Researcher: The surface covered on this target, a DUF397 domain-containing protein from Actinomycetes, takes in its N-terminal strand and a neighbouring loop and strand. The binder is an 82-residue minibinder.

Target: MSGTTTHKITSAWRKSSFSGPSGGNCVEVAEVSNGLVAVRNSRDPEGAILFYTRPEIDAFVRGAKAGEFDDLTS

Starting binder: SNEDTEGLEVEIILIPIKDKPNAQIYSARATIVLRGFRLLVRLKLPVPKNKNGEVSDDDVIRRGEKMFEGDIEKFVRRVLNQ

Predicted complex (target, then binder):
Amino acid sequence: MSGTTTHKITSAWRKSSFSGPSGGNCVEVAEVSNGLVAVRNSRDPEGAILFYTRPEIDAFVRGAKAGEFDDLTS
Amino acid sequence: SNEDTEGLEVEIILIPIKDKPNAQIYSARATIVLRGFRLLVRLKLPVPKNKNGEVSDDDVIRRGEKMFEGDIEKFVRRVLNQ
């Protein structure tokens, strides 16, 4: 089949403990069989899923720890 | 055209949803795009477990891809070629 891309989700969806038990405002992540990381919005679990490489996630996490995205949380 | 496969794009996402004794059940979500038309399809894909009670990634992927090569691909092409 021309142009087929297949992603197999291999883990449960996980969210940060900072999302809280009553929060629907969570970023959820899961593992993919080809080593990618899947990301979705907890408010739309049947919606779009984004796929990122491990280095891309690493860069985001390091940037977040360094405060590079703190202005987006206010 | 009766042999035209040009331009068909399929993205399949396979999500485990239920673990049964003899099979792992997946939600198979497909986005099928041809000539600017977009079709979203969701089906359940049961994958048999082997003797060890396991499923392999390659078998799951192969079965998911085969699900959308057959009748669904033919249906989409028939609609768009009318």
């Amino acid at each position: 089949m021309s142009g087929t891309t297949t992603h197999k989700i291999t883990s449960a969806w996980r969210k940060s403990s900072f999302s809280g038990p009553s929060g629907g405002n969570c970023v959820e992540v899961a593992e993919v069989s080809n080593g990618l990381v899947a990301v979705r919005n907890s408010r739309d679990p049947e919606g779009a899923i984004l796929f990122y490489t491990r280095p891309e996630i690493d860069a985001f996490v390091r940037g977040a720890k360094a405060g590079e995205f703190d202005d987006l949380t206010s | 055209s009766n042999e035209d496969t040009e331009g068909l794009e399929v993205e399949i996402i396979l999500i485990p949803i239920k673990d049964k004794p003899n099979a792992q059940i997946y939600s198979a979500r497909a986005t099928i795009v041809l000539r600017g038309f977009r079709l979203l399809v969701r089906l359940k894909l049961p994958v048999p477990k082997n003797k060890n009670g396991e499923v392999s990634d390659d078998d799951v992927i192969r079965r998911g891809e085969k699900m959308f090569e057959g009748d669904i691909e033919k249906f989409v092409r028939r609609v768009l070629n009318q």

Modeller: All structures and outcomes here are model predictions, not experimental results. The binder's first strand pairs with that N-terminal strand through backbone hydrogen bonds, with a helix alongside. Each round is compared with the baseline, the best design so far. Residues are the binder's unless called the target's.

Researcher: Leu8, in a loop, grazes target Ser2 and Gly3. Is Leu8Arg worth pursuing for binding?

Modeller: Not for binding, which is predicted to be unchanged. Arginine only brushes those residues and target Met1, probably too lightly to matter.

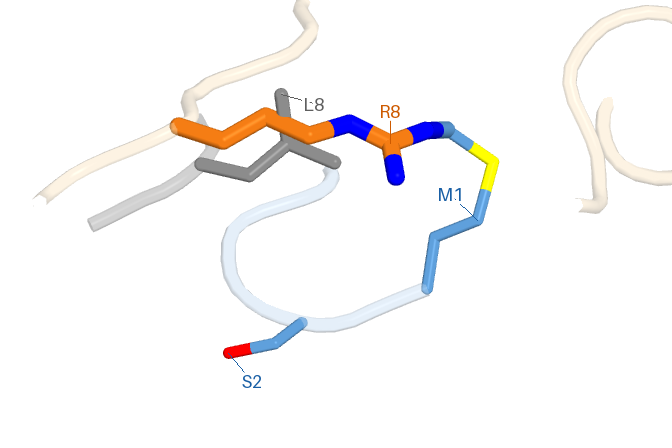
Leu8Arg near target Met1 and Ser2, with the old side chain gray, the new one orange and target residues blue. Each close-up shows one of several predicted models, with close polar atoms joined by dashes; the text goes by what most predictions agree on, which may be fewer bonds.

Researcher: Arg29, on the second strand, forms a salt bridge with target Glu46 and hydrogen-bonds to the target backbone from Pro45 to Gly47, though it lies near target Arg40, also positive. Does Arg29Ile impair binding?

Modeller: Yes, predicted binding is severely impaired, and no reliable pose emerges. Isoleucine lacks the charge and hydrogen-bond donors that seem to hold this loop.

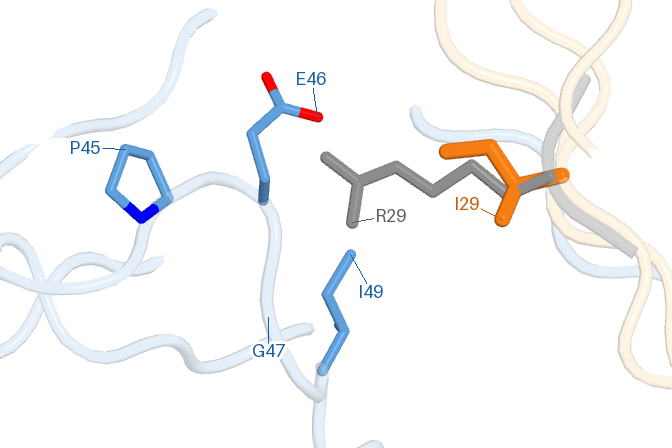
Arg29Ile laid onto the baseline pose, with target Pro45, Glu46, Gly47 and Ile49.

Researcher: Glu11, on the first strand, rests against target His7. If the baseline acquires Glu11Ala, which way does binding move?

Modeller: Sharply downward, the predictions say. The binder cannot be placed with confidence, perhaps because alanine is too short to support the histidine.

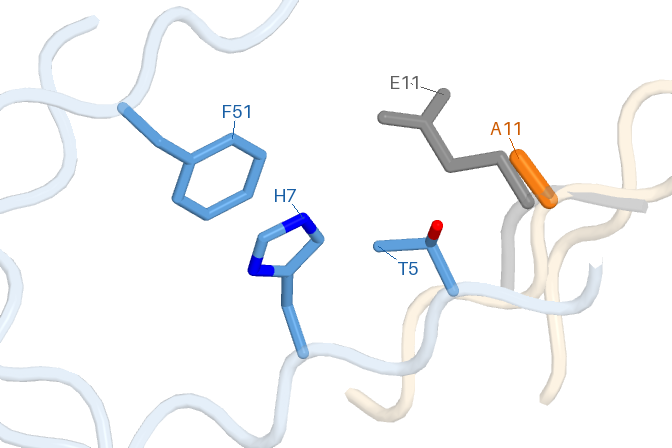
Glu11Ala laid onto the baseline pose, with target Thr5, His7 and Phe51.

Researcher: Val10 pairs its backbone with target Gly3 and Thr5 and touches target Thr4, while Arg29 holds the target loop. Val10Tyr/Arg29Phe binds about as well as the baseline: true or false?

Modeller: False; predicted binding is far worse, with no dependable pose. Losing the arginine could suffice to explain that, so the tyrosine's effect is unknown.

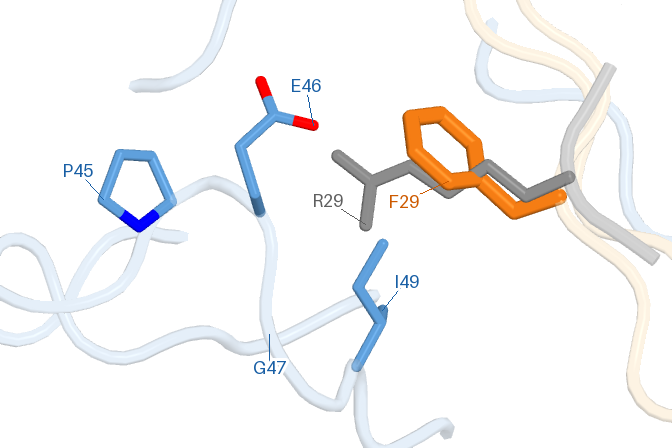
Arg29Phe laid onto the baseline pose, with target Pro45, Glu46, Gly47 and Ile49.

Researcher: Glu65, on the helix, lies against target Thr4 and Thr6, hydrogen-bonding to the latter. Would Glu65Asn lose grip?

Modeller: Yes, its modelled grip loosens greatly, leaving its placement uncertain. The shorter, neutral asparagine may fail to reach target Thr6.

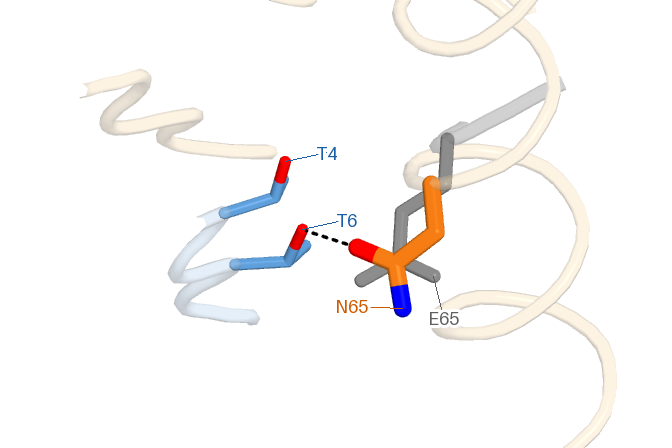
Glu65Asn with target Thr4 and Thr6.

Researcher: Glu9, on the first strand, skims target Ser2 and Gly3. Is Glu9Asp worth pursuing?

Modeller: Not for predicted binding, which stays about level. Aspartate keeps the charge and skims target Gly3, apparently a marginal contact.

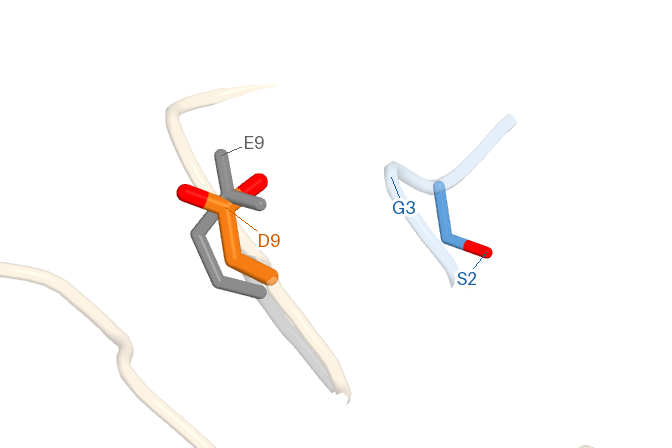
Glu9Asp with target Ser2 and Gly3.

Researcher: Glu69, on the helix, has no consistent target contact. Does Glu69Tyr impair binding?

Modeller: No, computed binding is left intact. Tyrosine settles against target Met1, but a probably mobile chain end may offer little. The starting design remains the baseline.

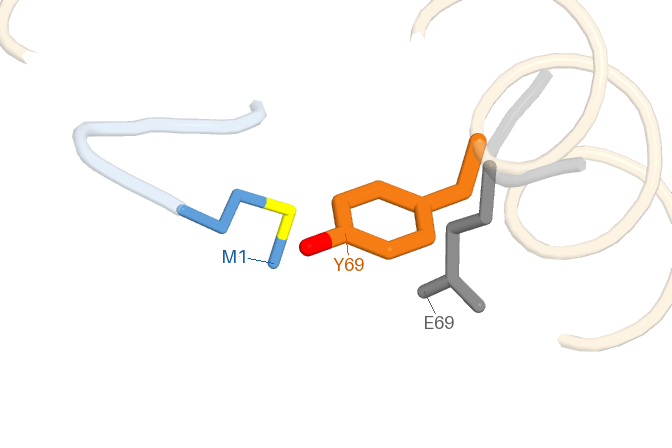
Glu69Tyr with target Met1.

Researcher: Gln24, in a loop, also makes no lasting contact. Where would Gln24Glu move binding?

Modeller: Upward, by prediction, so it enters the baseline. Glutamate makes no lasting contact either, and Ile15 loses touch with target Ile9. The contacts do not explain the gain.

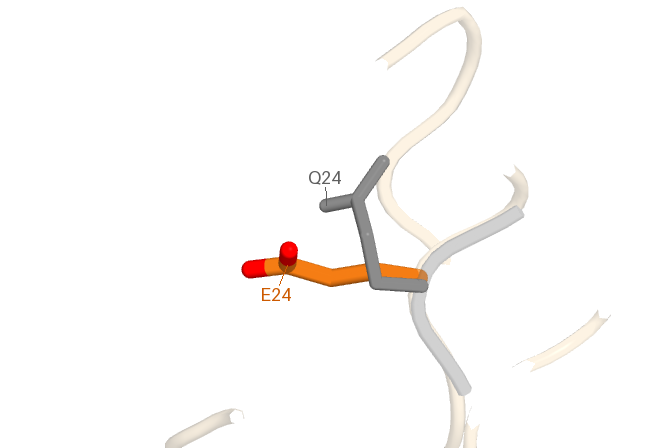
Gln24Glu, with no target residue close enough to draw.

Researcher: Glu9 brushes target Gly3, and Leu43, on the third strand, has no regular target partner. Glu9Lys/Leu43Lys roughly matches the baseline: true or false?

Modeller: False; it is predicted to bind better, and both substitutions carry forward. Neither lysine adds a contact, while Ile15 regains target Ile9 and Ile12 loses target Thr4. The added positive charge might help, but neither substitution can be credited alone.

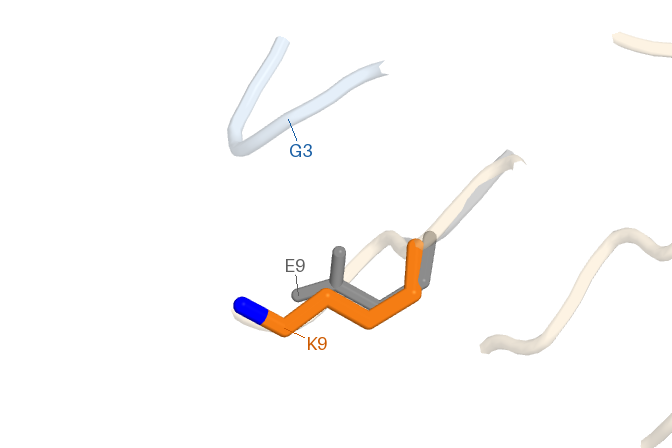
Glu9Lys with target Gly3.

Researcher: Asp57, on the helix, touches target Ser33 and forms a salt bridge with target Lys8. Would Asp57His loosen the grip?

Modeller: No, the expected grip stays about the same. Histidine hydrogen-bonds to target Lys8, which may compensate for the bridge. The baseline keeps Asp57.

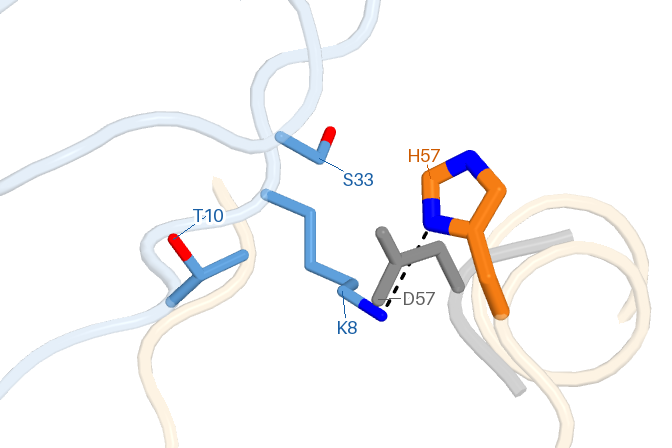
Asp57His with target Lys8, Thr10 and Ser33.

Researcher: In this baseline, Leu8 makes a backbone hydrogen bond with target Gly3, and Ile13, on the first strand, nestles against target Ile49 and Phe51. Is Leu8Glu/Ile13Tyr worth pursuing?

Modeller: No, it is predicted to bind far worse, without a trustworthy pose. Tyrosine may crowd that hydrophobic patch, though the glutamate could contribute.

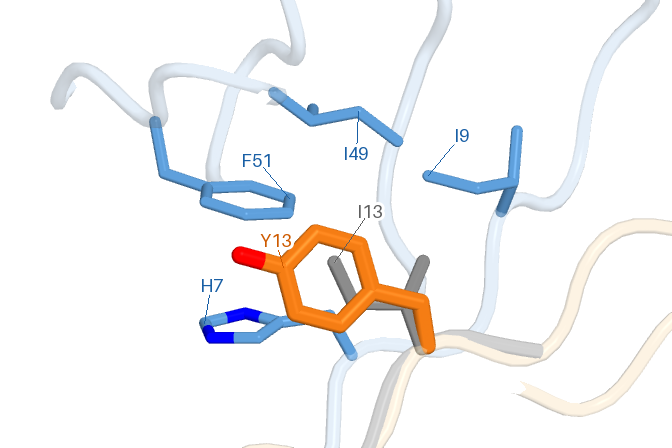
Ile13Tyr with target His7, Ile9, Ile49 and Phe51.

Researcher: Ile12 pairs its backbone with target Thr5 and His7 and leans on target Thr6, while Ile13 covers the hydrophobic patch. Does Ile12Thr/Ile13Met impair binding?

Modeller: Yes, heavily in the predictions, which give no convincing arrangement. A more polar residue beside a more flexible one may unsettle the strand, but this round cannot separate their effects.

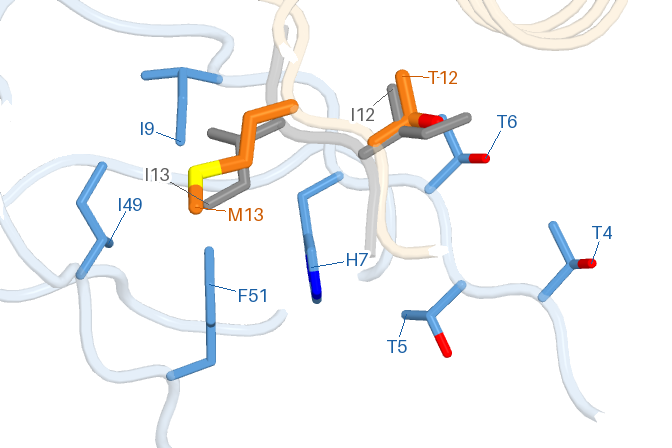
Ile12Thr/Ile13Met with target Thr4 through His7, Ile9, Ile49 and Phe51.

Researcher: Tyr26, on the second strand, lies against target Lys8. Suppose the baseline acquires Tyr26Gln: which way does binding go?

Modeller: Upward, as modelled, and the substitution is kept. Glutamine only grazes that lysine, and Leu14 loses target Thr6. However, Asp19 now touches target Ala12 and hydrogen-bonds to the backbone of target Trp13, while Pro21 meets target Ser11. Removing the ring may let this binder loop settle closer.

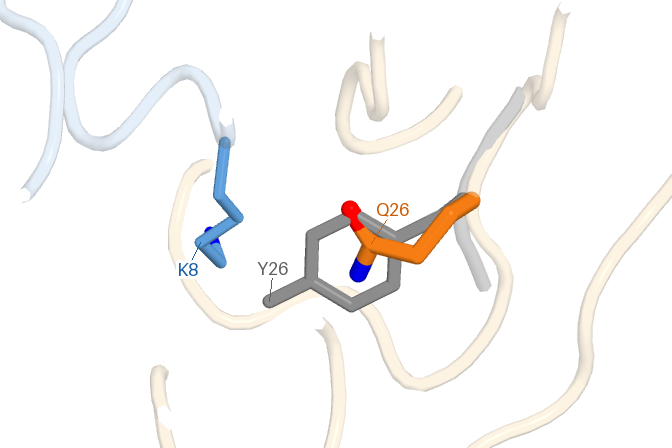
Tyr26Gln with target Lys8.

Researcher: Leu8 now just brushes target Gly3. Leu8Val and the baseline bind about equally: true or false?

Modeller: True, according to the predictions, so Leu8 stays. Valine skims target Ser2 and Gly3, again suggesting a tolerant edge position.

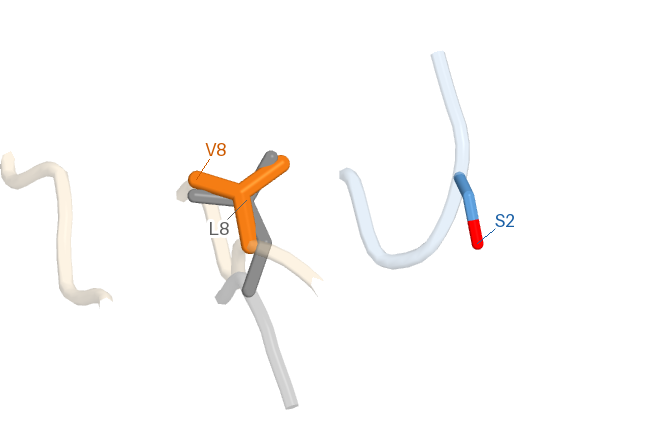
Leu8Val with target Ser2.

Researcher: Leu14, on the first strand, pairs its backbone with target His7 and Ile9 and rests on target Lys8. Would Leu14Gln lose grip?

Modeller: Yes, its predicted grip loosens greatly. Glutamine keeps those contacts, but the Asp19 bond to target Trp13 disappears, Pro21 leaves target Ser11, and Asp57 leaves target Ser33. Leucine's nonpolar bulk may help position the loop and helix.

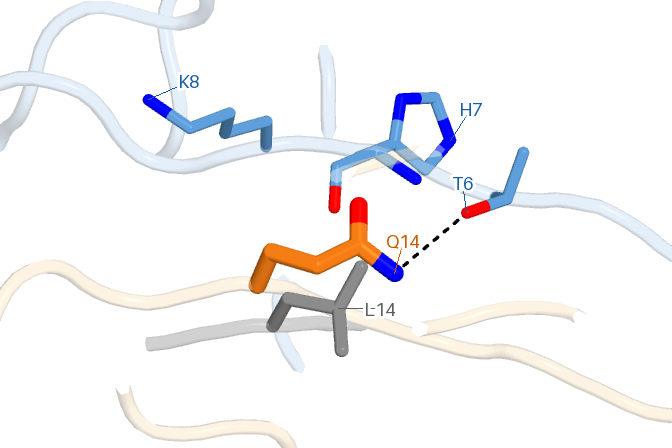
Leu14Gln with target Thr6, His7 and Lys8.

Researcher: Ile12 still pairs with target Thr5 and His7 and touches target Thr6. Is Ile12Thr alone worth pursuing?

Modeller: No, it is expected to bind worse. Threonine retains those contacts, but Val10 loses target Thr4 and Arg29 loses its bond to target Pro45. A smaller, polar side chain may support the interface less well.

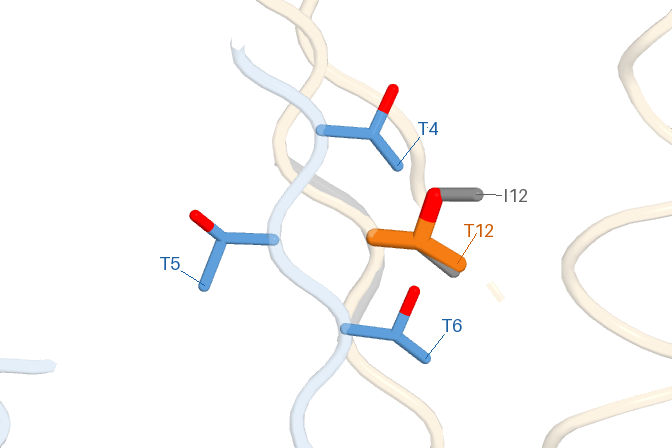
Ile12Thr with target Thr4, Thr5 and Thr6.

Researcher: Ile13 meets target Ile49 and Phe51, and Asp57 engages target Lys8 and Ser33. Does Ile13Val/Asp57Ile impair binding?

Modeller: Yes, computed binding falls steeply. Valine touches target Ile9 and Phe51, while Ile57 loses the salt bridge and only grazes target Lys8, Thr10 and Ser33. Leu14, Gln26 and Arg29 gain contacts, but the bonds to target Trp13 and Pro45 and the contact with target Ser11 go. Either the smaller hydrophobic side chain or the lost polar partner for the lysine could be responsible.

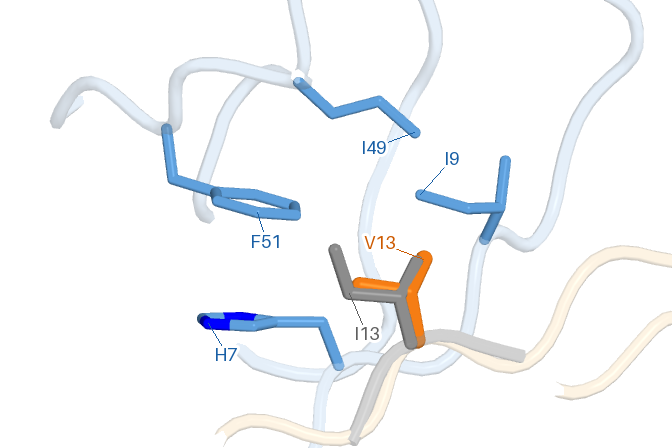
Ile13Val with target His7, Ile9, Ile49 and Phe51.

Researcher: Which design is best overall?

Modeller: The one carrying Glu9Lys/Gln24Glu/Tyr26Gln/Leu43Lys. It is predicted to bind far better than the start, with a confidently modelled interface.

Its sequence: SNEDTEGLKVEIILIPIKDKPNAEIQSARATIVLRGFRLLVRKKLPVPKNKNGEVSDDDVIRRGEKMFEGDIEKFVRRVLNQ

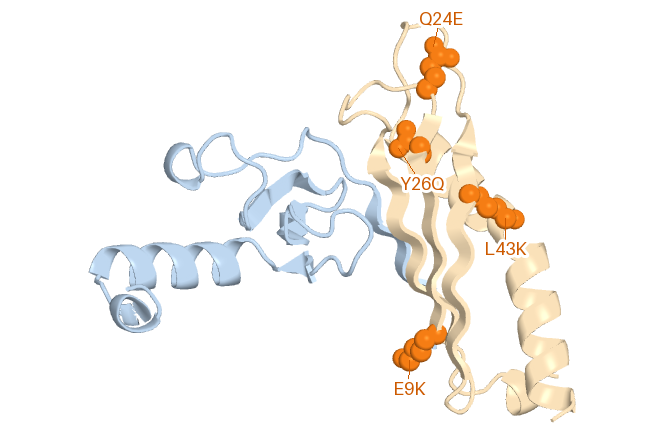
The final complex, with the target pale blue, the binder pale orange and side chains differing from the start as orange spheres.

Researcher: What does this target want from a binder?

Modeller: The predictions favor a strand, Val10 through Leu14, paired with the target's N-terminal strand. They prefer nonpolar Ile12 and Leu14 to the polar replacements tried, and Glu11 to alanine beside target His7. Ile13 appears to suit target Ile49 and Phe51, although its replacements all come with other substitutions.

Around that strand, they favor polar partners: Arg29, accompanied by the unvaried Arg42, at the target's Glu46 loop, Glu65 at target Thr6, and aspartate or histidine at position 57 for target Lys8. Glutamine beats tyrosine at 26, possibly by letting Asp19 and Pro21 engage. Glu24 and the Lys9/Lys43 pair are favored for reasons the contacts leave unclear.

They argue against making position 29 hydrophobic, shortening Glu11 or Glu65 to neutral residues, or making 12 or 14 polar. The single substitutions tried at peripheral positions 8 and 69 offer no predicted gain.